Residue replacements in a nanobody designed against an ANR family regulator

The target was an ANR family transcriptional regulator from Salmonella enterica.

Target sequence: MRTDKKMESFIYYANLASNAERAKRFSLAEDLWNKAALYSSNGYNIEWAYNRMSFCKKQKDLIFYQTS

Starting nanobody binder, numbered sequentially along the chain: QVQLQESGGGLVQPGGSLRLSCAASGSISSMLGMGWYRQDPGKGRELVALIYEGGGTNYAGSVKGRFTISRDNAKNTVYLEMSSLKPEDTAVYYCNAVTESSRGSLEEFWGQGTQVTVSS

The structures were all modelled, and every effect on binding described here was computed rather than measured.

Trial 1 introduced Y52D/Y59R into the binder's CDR2. Neither tyrosine had assignable contacts, because the starting design could not be placed reliably on the target. Predicted affinity rose sharply, and the variant became the reference, the design on which further replacements were made and judged. D52 lay at the edge of target Y12 and L16, and R59 grazed target E8. Such faint contacts did not explain the gain, although removing an aromatic ring may have let the binder settle.

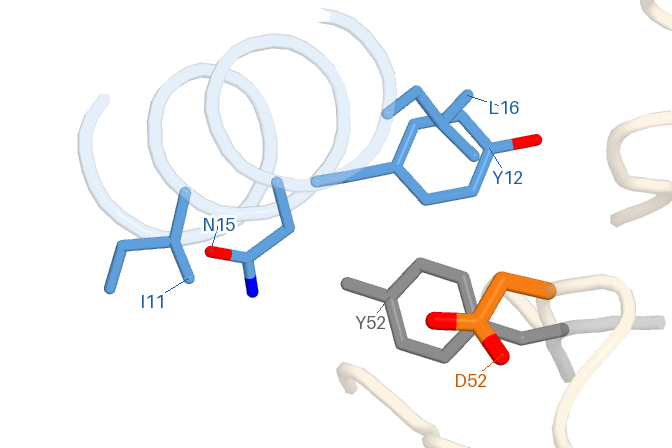
Y52D beside target I11, Y12, N15 and L16, with the old side chain gray, the new one orange and target residues blue. Only one of the repeated predictions is pictured each time, with dashes for its possible hydrogen bonds; a bond that most other predictions lack is treated as absent in the text.

Trial 2 made V98T in CDR3, where valine had packed against target Y13. The variant was a better predicted binder and became the reference. T98 hydrogen-bonded to target Y12 and packed against target L16, while binder L106 and E108 gained packing with target K35 and Y13, respectively. Threonine is close to valine in size, so the benefit probably came from giving a target tyrosine a polar partner.

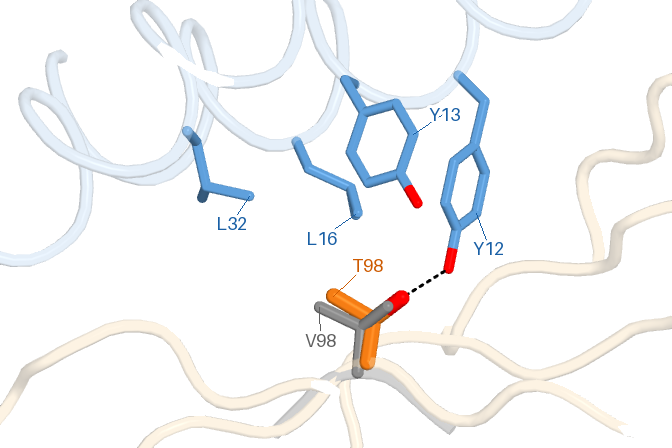
V98T with target Y12, Y13, L16 and L32.

Trial 3 tested L106P in CDR3. The leucine had packed against target D31, L32 and K35, and its backbone had hydrogen-bonded to D31. The replacement was predicted to diminish binding greatly and was discarded. Proline kept the packing but not the hydrogen bond, and the backbone bond between binder G104 and target L28 also disappeared. Having a constrained ring and no amide hydrogen, proline probably disturbed the way this loop met the target.

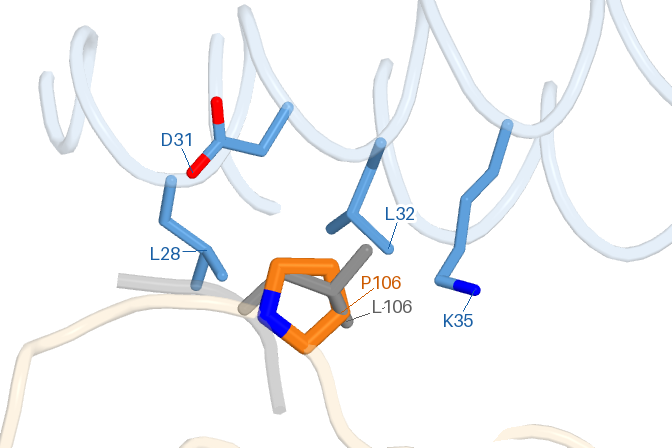
L106P with target L28, D31, L32 and K35.

Trial 4 combined S30Y/L32M in CDR1. Binder S30 had only brushed target R25, whereas binder L32 had packed against target L16 and L28. A large predicted loss followed, leaving the reference unchanged. Y30 packed against target R25, and M32 added target L32 to the leucine's partners, but binder G104 lost its backbone bond to target L28. The larger pair may have displaced the neighboring CDR3.

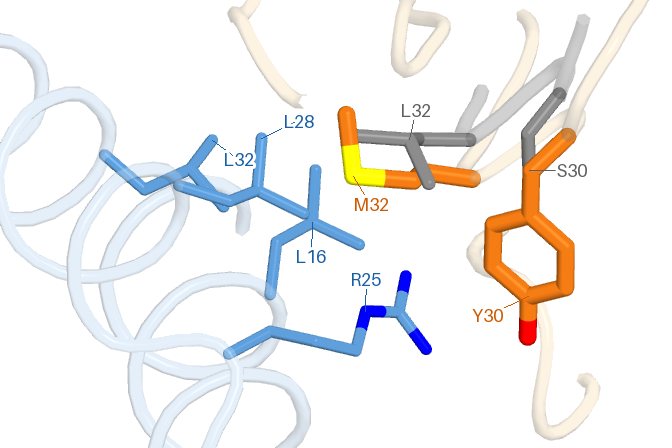
S30Y/L32M with target L16, R25, L28 and L32.

Trial 5 paired L32R with S105N, exchanging the CDR1 leucine that rested on target L16 and L28 and a CDR3 serine that skimmed target L28 and D31. Predicted affinity fell steeply, and the pair was dropped. No dependable binding geometry emerged. A charged arginine would be poorly suited to a patch of leucines, though a contribution from N105 could not be excluded.

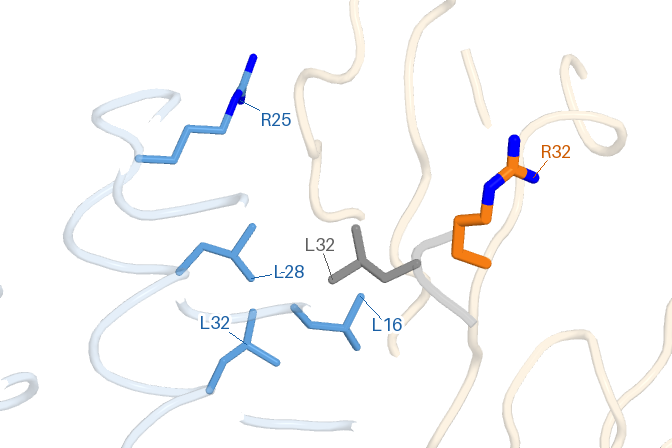
L32R with target L16, R25, L28 and L32.

Trial 6 applied D52Y alone, at the aspartate that lightly touched target Y12 and L16. This gave a poorer predicted binder, so D52 stayed. The tyrosine packed against target Y12, N15 and L16 and hydrogen-bonded to N15, while binder N58 lost its packing with Y12. The added contacts did not account for the decline, but the ring may have crowded the CDR2 surface.

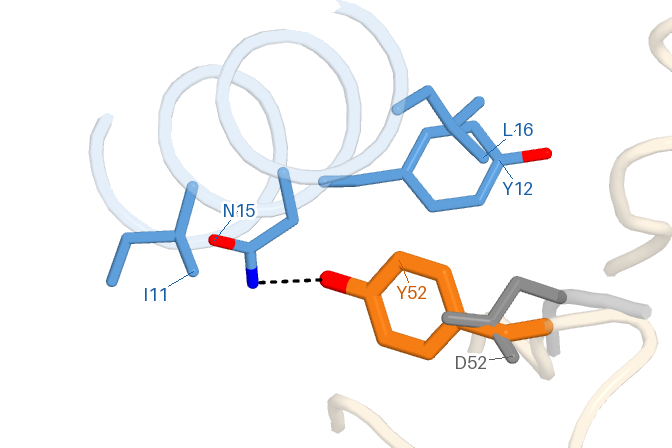
D52Y with target I11, Y12, N15 and L16.

Trial 7 introduced T98M/L106M. T98 had hydrogen-bonded to target Y12 and packed against L16, and L106 had lain against target D31, L32 and K35. Predicted affinity was much lower, and neither methionine was kept. M98 packed against target Y12, Y13 and L16 without a hydrogen bond, and M106 kept the backbone bond to target D31 but no longer packed against it. Binder Y37 and G61 gained hydrogen bonds, while binder L32 and N58 lost contacts. Removing the polar group at 98 was one plausible cause.

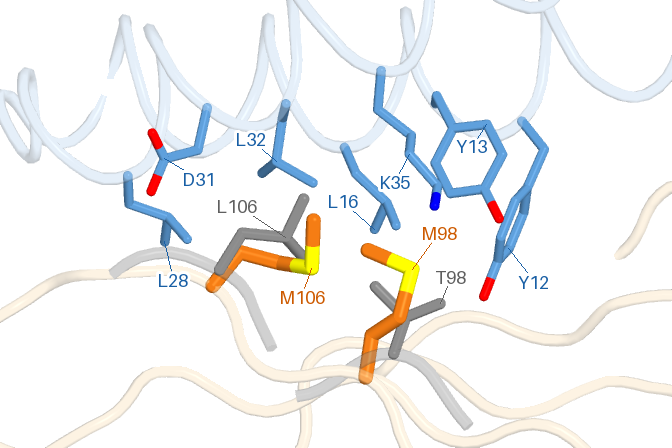
T98M/L106M with target Y12, Y13, L16, L28, D31, L32 and K35.

Trial 8 made M31I/N58A. M31 in CDR1 had no persistent target contact, while N58 in CDR2 had hydrogen-bonded to target E8 and packed against E8 and Y12. The pair brought a large predicted loss and was set aside. The complex could not be modelled with confidence. Alanine would forfeit the side-chain hydrogen bond, but the branched I31 might equally have altered CDR1.

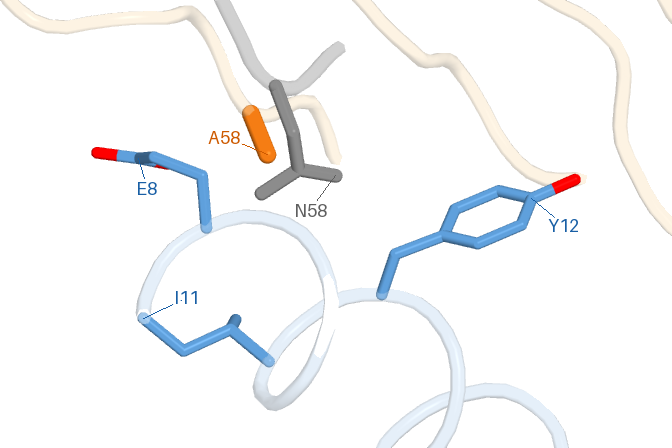
N58A with target E8, I11 and Y12.

Trial 9 tested G104Y, at the CDR3 glycine whose backbone bonded to that of target L28. It was predicted to diminish binding severely, and the reference stood. The variant had no reliable placement. Glycine permits close approach and unusual backbone angles, either of which a larger residue could have prevented.

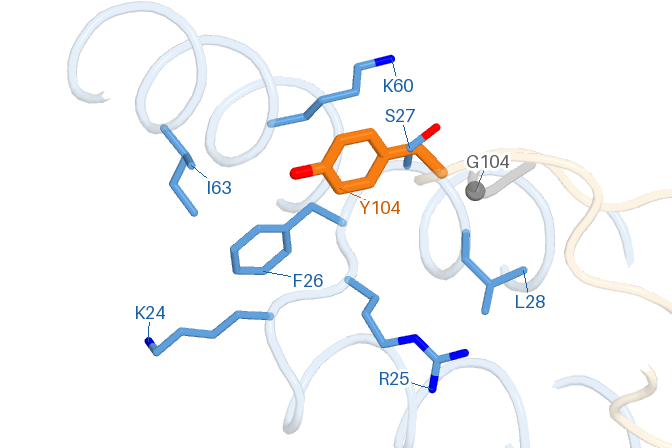
G104Y laid onto the earlier design's pose, near target R25, F26, S27 and L28.

Trial 10 changed adjacent CDR1 positions with L32Y/G33T. The leucine had contacted target L16 and L28, and the glycine had just reached target Y12. The variant was a far poorer predicted binder and was not retained. Its position on the target was uncertain, possibly because the two larger residues could not fit against the helix bearing target Y12 and L16.

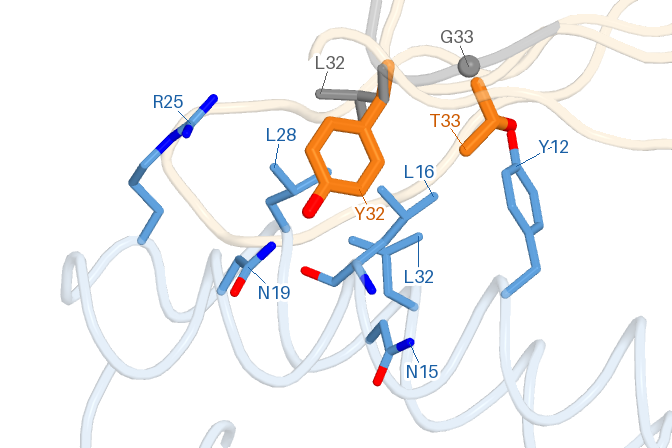
L32Y/G33T laid onto the earlier design's pose, near target Y12, L16 and L28.

Trial 11 combined L32R/E100Y. Binder L32 had packed against target L16 and L28, and E100 in CDR3 had packed against target L28 and formed a salt bridge with R25. Predicted affinity fell markedly, so the reference was kept. No trustworthy complex was obtained. The pair removed the acidic partner of target R25 and put a positive charge nearby, which was probably unfavorable.

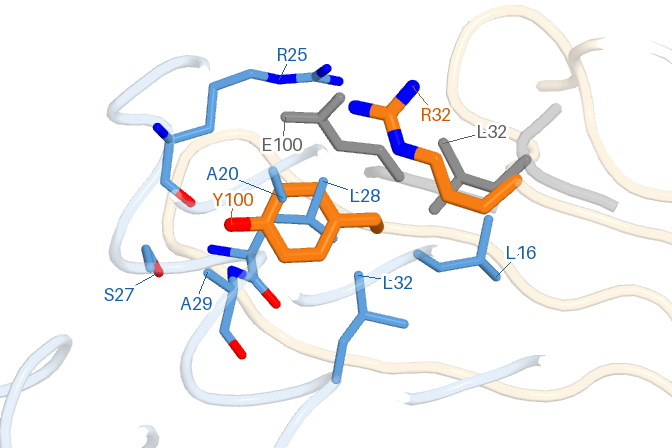
L32R/E100Y laid onto the earlier design's pose, near target L16, R25 and L28.

Trial 12 made G33A/L106F, at the glycine bordering target Y12 and the leucine lying against target D31, L32 and K35. The result was a large predicted loss, and both replacements were discarded. The model gave no settled orientation. Either the added methyl group or the rigid phenyl ring could have obstructed a close fit.

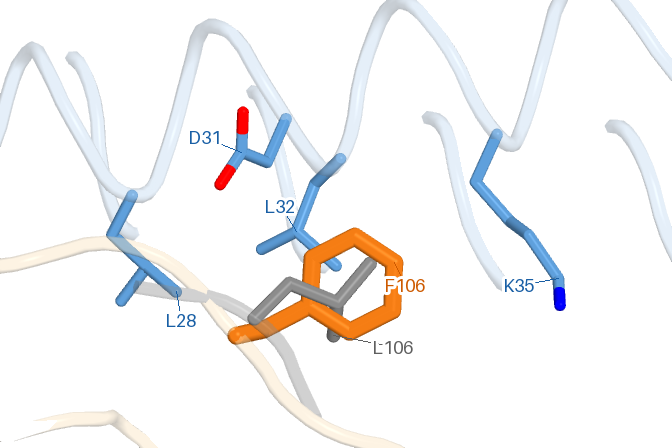
L106F with target L28, D31, L32 and K35.

Trial 13 introduced R59Y/T98D. R59 had grazed target E8, and T98 had hydrogen-bonded to target Y12 and packed against L16. The pair was predicted to boost binding and was carried forward as the reference. D98 hydrogen-bonded to both target Y12 and Y13 and packed against Y13, while the restored Y59 remained marginal to E8. Binder D52 now packed against target Y12, and N58 lost its contacts with target E8 and Y12. A carboxylate accepting bonds from two tyrosines was a plausible source of the gain, although T98D was not tested alone.

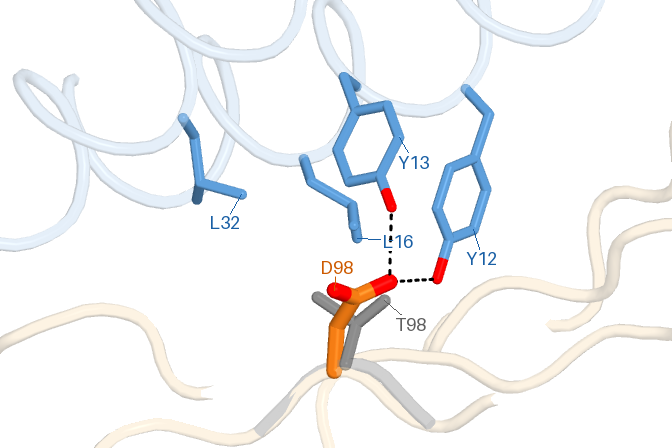
T98D with target Y12, Y13, L16 and L32.

Trial 14 applied D52Y to this reference, in which the aspartate packed against target Y12. Predicted affinity was far lower, and D52 was retained. The binder could no longer be positioned with confidence. Together with trial 6, this suggested that the small acidic residue suited the site better than tyrosine and had contributed to the gain in trial 1.

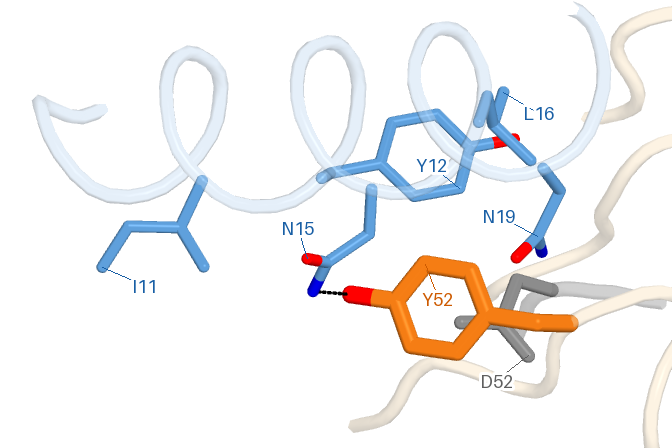
D52Y with target I11, Y12, N15, L16 and N19.

Trial 15 paired G33D with S105R. The glycine had only skimmed target Y12, as had the serine target L28 and D31. The variant was a much poorer predicted binder and was dropped. No convincing arrangement was found. Arginine might in principle have paired with target D31, but any such benefit was perhaps outweighed by crowding at position 33.

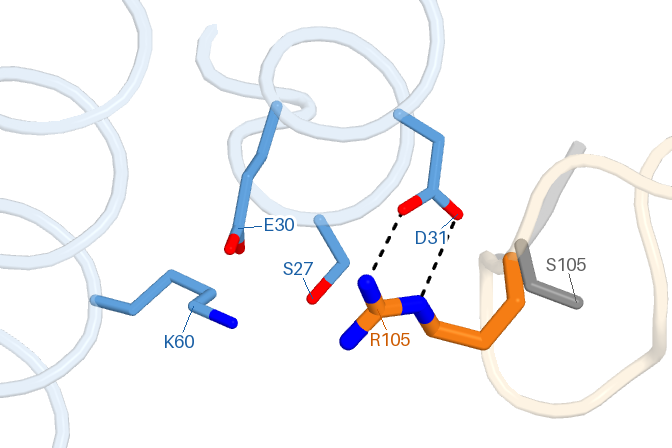
S105R with target S27, E30, D31 and K60.

Trial 16 replaced two glycines through G33L/G104E, the first adjoining target Y12 and the second backbone-bonded to target L28. Predicted affinity fell substantially, and the reference remained in place. The binding mode was unresolved. As in the earlier trials at these positions, the added side chains may have lacked room or restricted the loops.

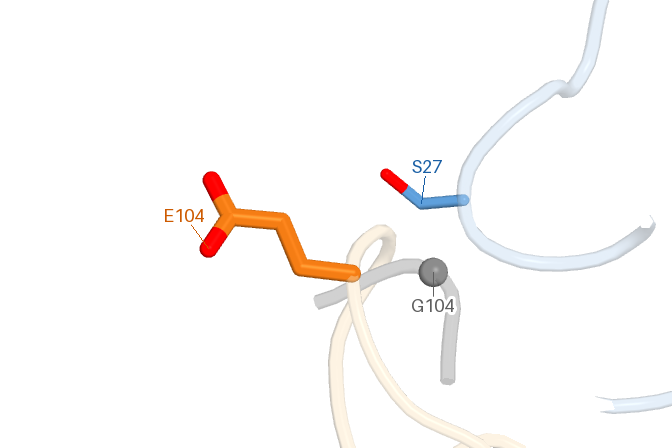
G104E beside target S27.

Trial 17 made D98V/L106F. D98 had hydrogen-bonded to target Y12 and Y13, and L106 had packed against target L28, D31, L32 and K35, with a backbone bond to D31. The pair was predicted to diminish binding strongly and was not adopted. The binder shifted, leaving V98 against target Y12 and L16 and F106 against target D31, L32 and K35. Binder D52, E53 and S105 found new polar partners in target N19, R25 and D31, respectively. These apparently did not compensate for the hydrogen bonds lost at both replaced positions.

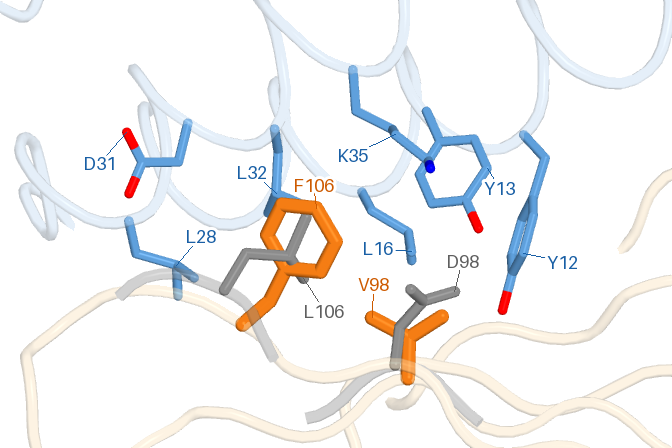
D98V/L106F with target Y12, Y13, L16, L28, D31, L32 and K35.

Trial 18 combined M31I/D52Y, at a methionine without a stable target contact and the aspartate packed against target Y12. A large predicted loss left the reference unchanged. I31 likewise made no lasting contact, while Y52 packed against target N15 and L16 and hydrogen-bonded to N15. Binder D98 and E108 gained contacts, but G104 lost its backbone bond to target L28. The tyrosine may again have disturbed the fit, with the role of I31 undetermined.

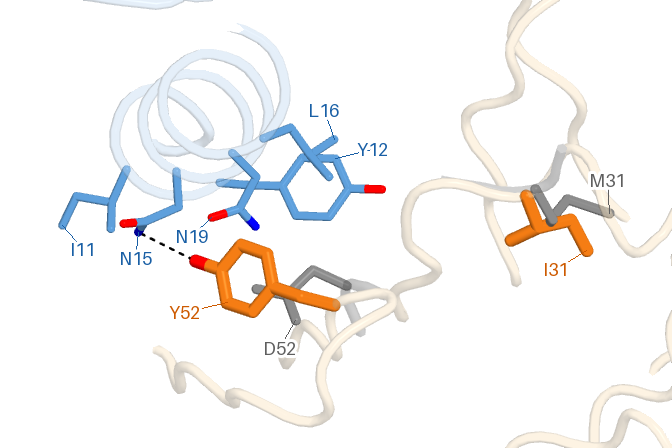
M31I/D52Y with target I11, Y12, N15, L16 and N19.

The best design was that of trial 13, which differed from the start by Y52D/V98D. Its predicted affinity was far higher than that of the starting design, and its interface was modelled with moderate confidence.

Final binder sequence: QVQLQESGGGLVQPGGSLRLSCAASGSISSMLGMGWYRQDPGKGRELVALIDEGGGTNYAGSVKGRFTISRDNAKNTVYLEMSSLKPEDTAVYYCNADTESSRGSLEEFWGQGTQVTVSS

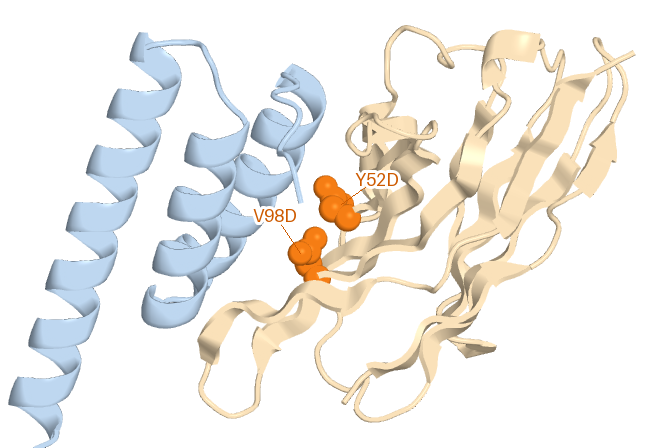
The whole final complex, with the target pale blue, the binder pale orange and the side chains that differ from the start as orange spheres.

Overall, the predictions favored a compact polar residue at binder position 98, with aspartate engaging target Y12 and Y13, and aspartate over tyrosine at 52. They favored keeping binder L32 against target L16 and L28, L106 against target L28, D31, L32 and K35, and G104, which shared with L106 the backbone bonding to the target. Acidic E100 and E108 paired with target R25 and K35. Binder L50, E53 and the framework residues R45, L47 and W110 added packing, but these and E108 were never varied. Tyrosine at 52 or 104 and proline at 106 were each disfavored alone. Replacing binder L32, G33 or E100, or placing a hydrophobic residue at 98 once it was polar, also accompanied predicted losses, though always alongside another replacement. The models thus preferred well-placed polar groups and undisturbed loops to bulkier side chains, even when these made more contacts.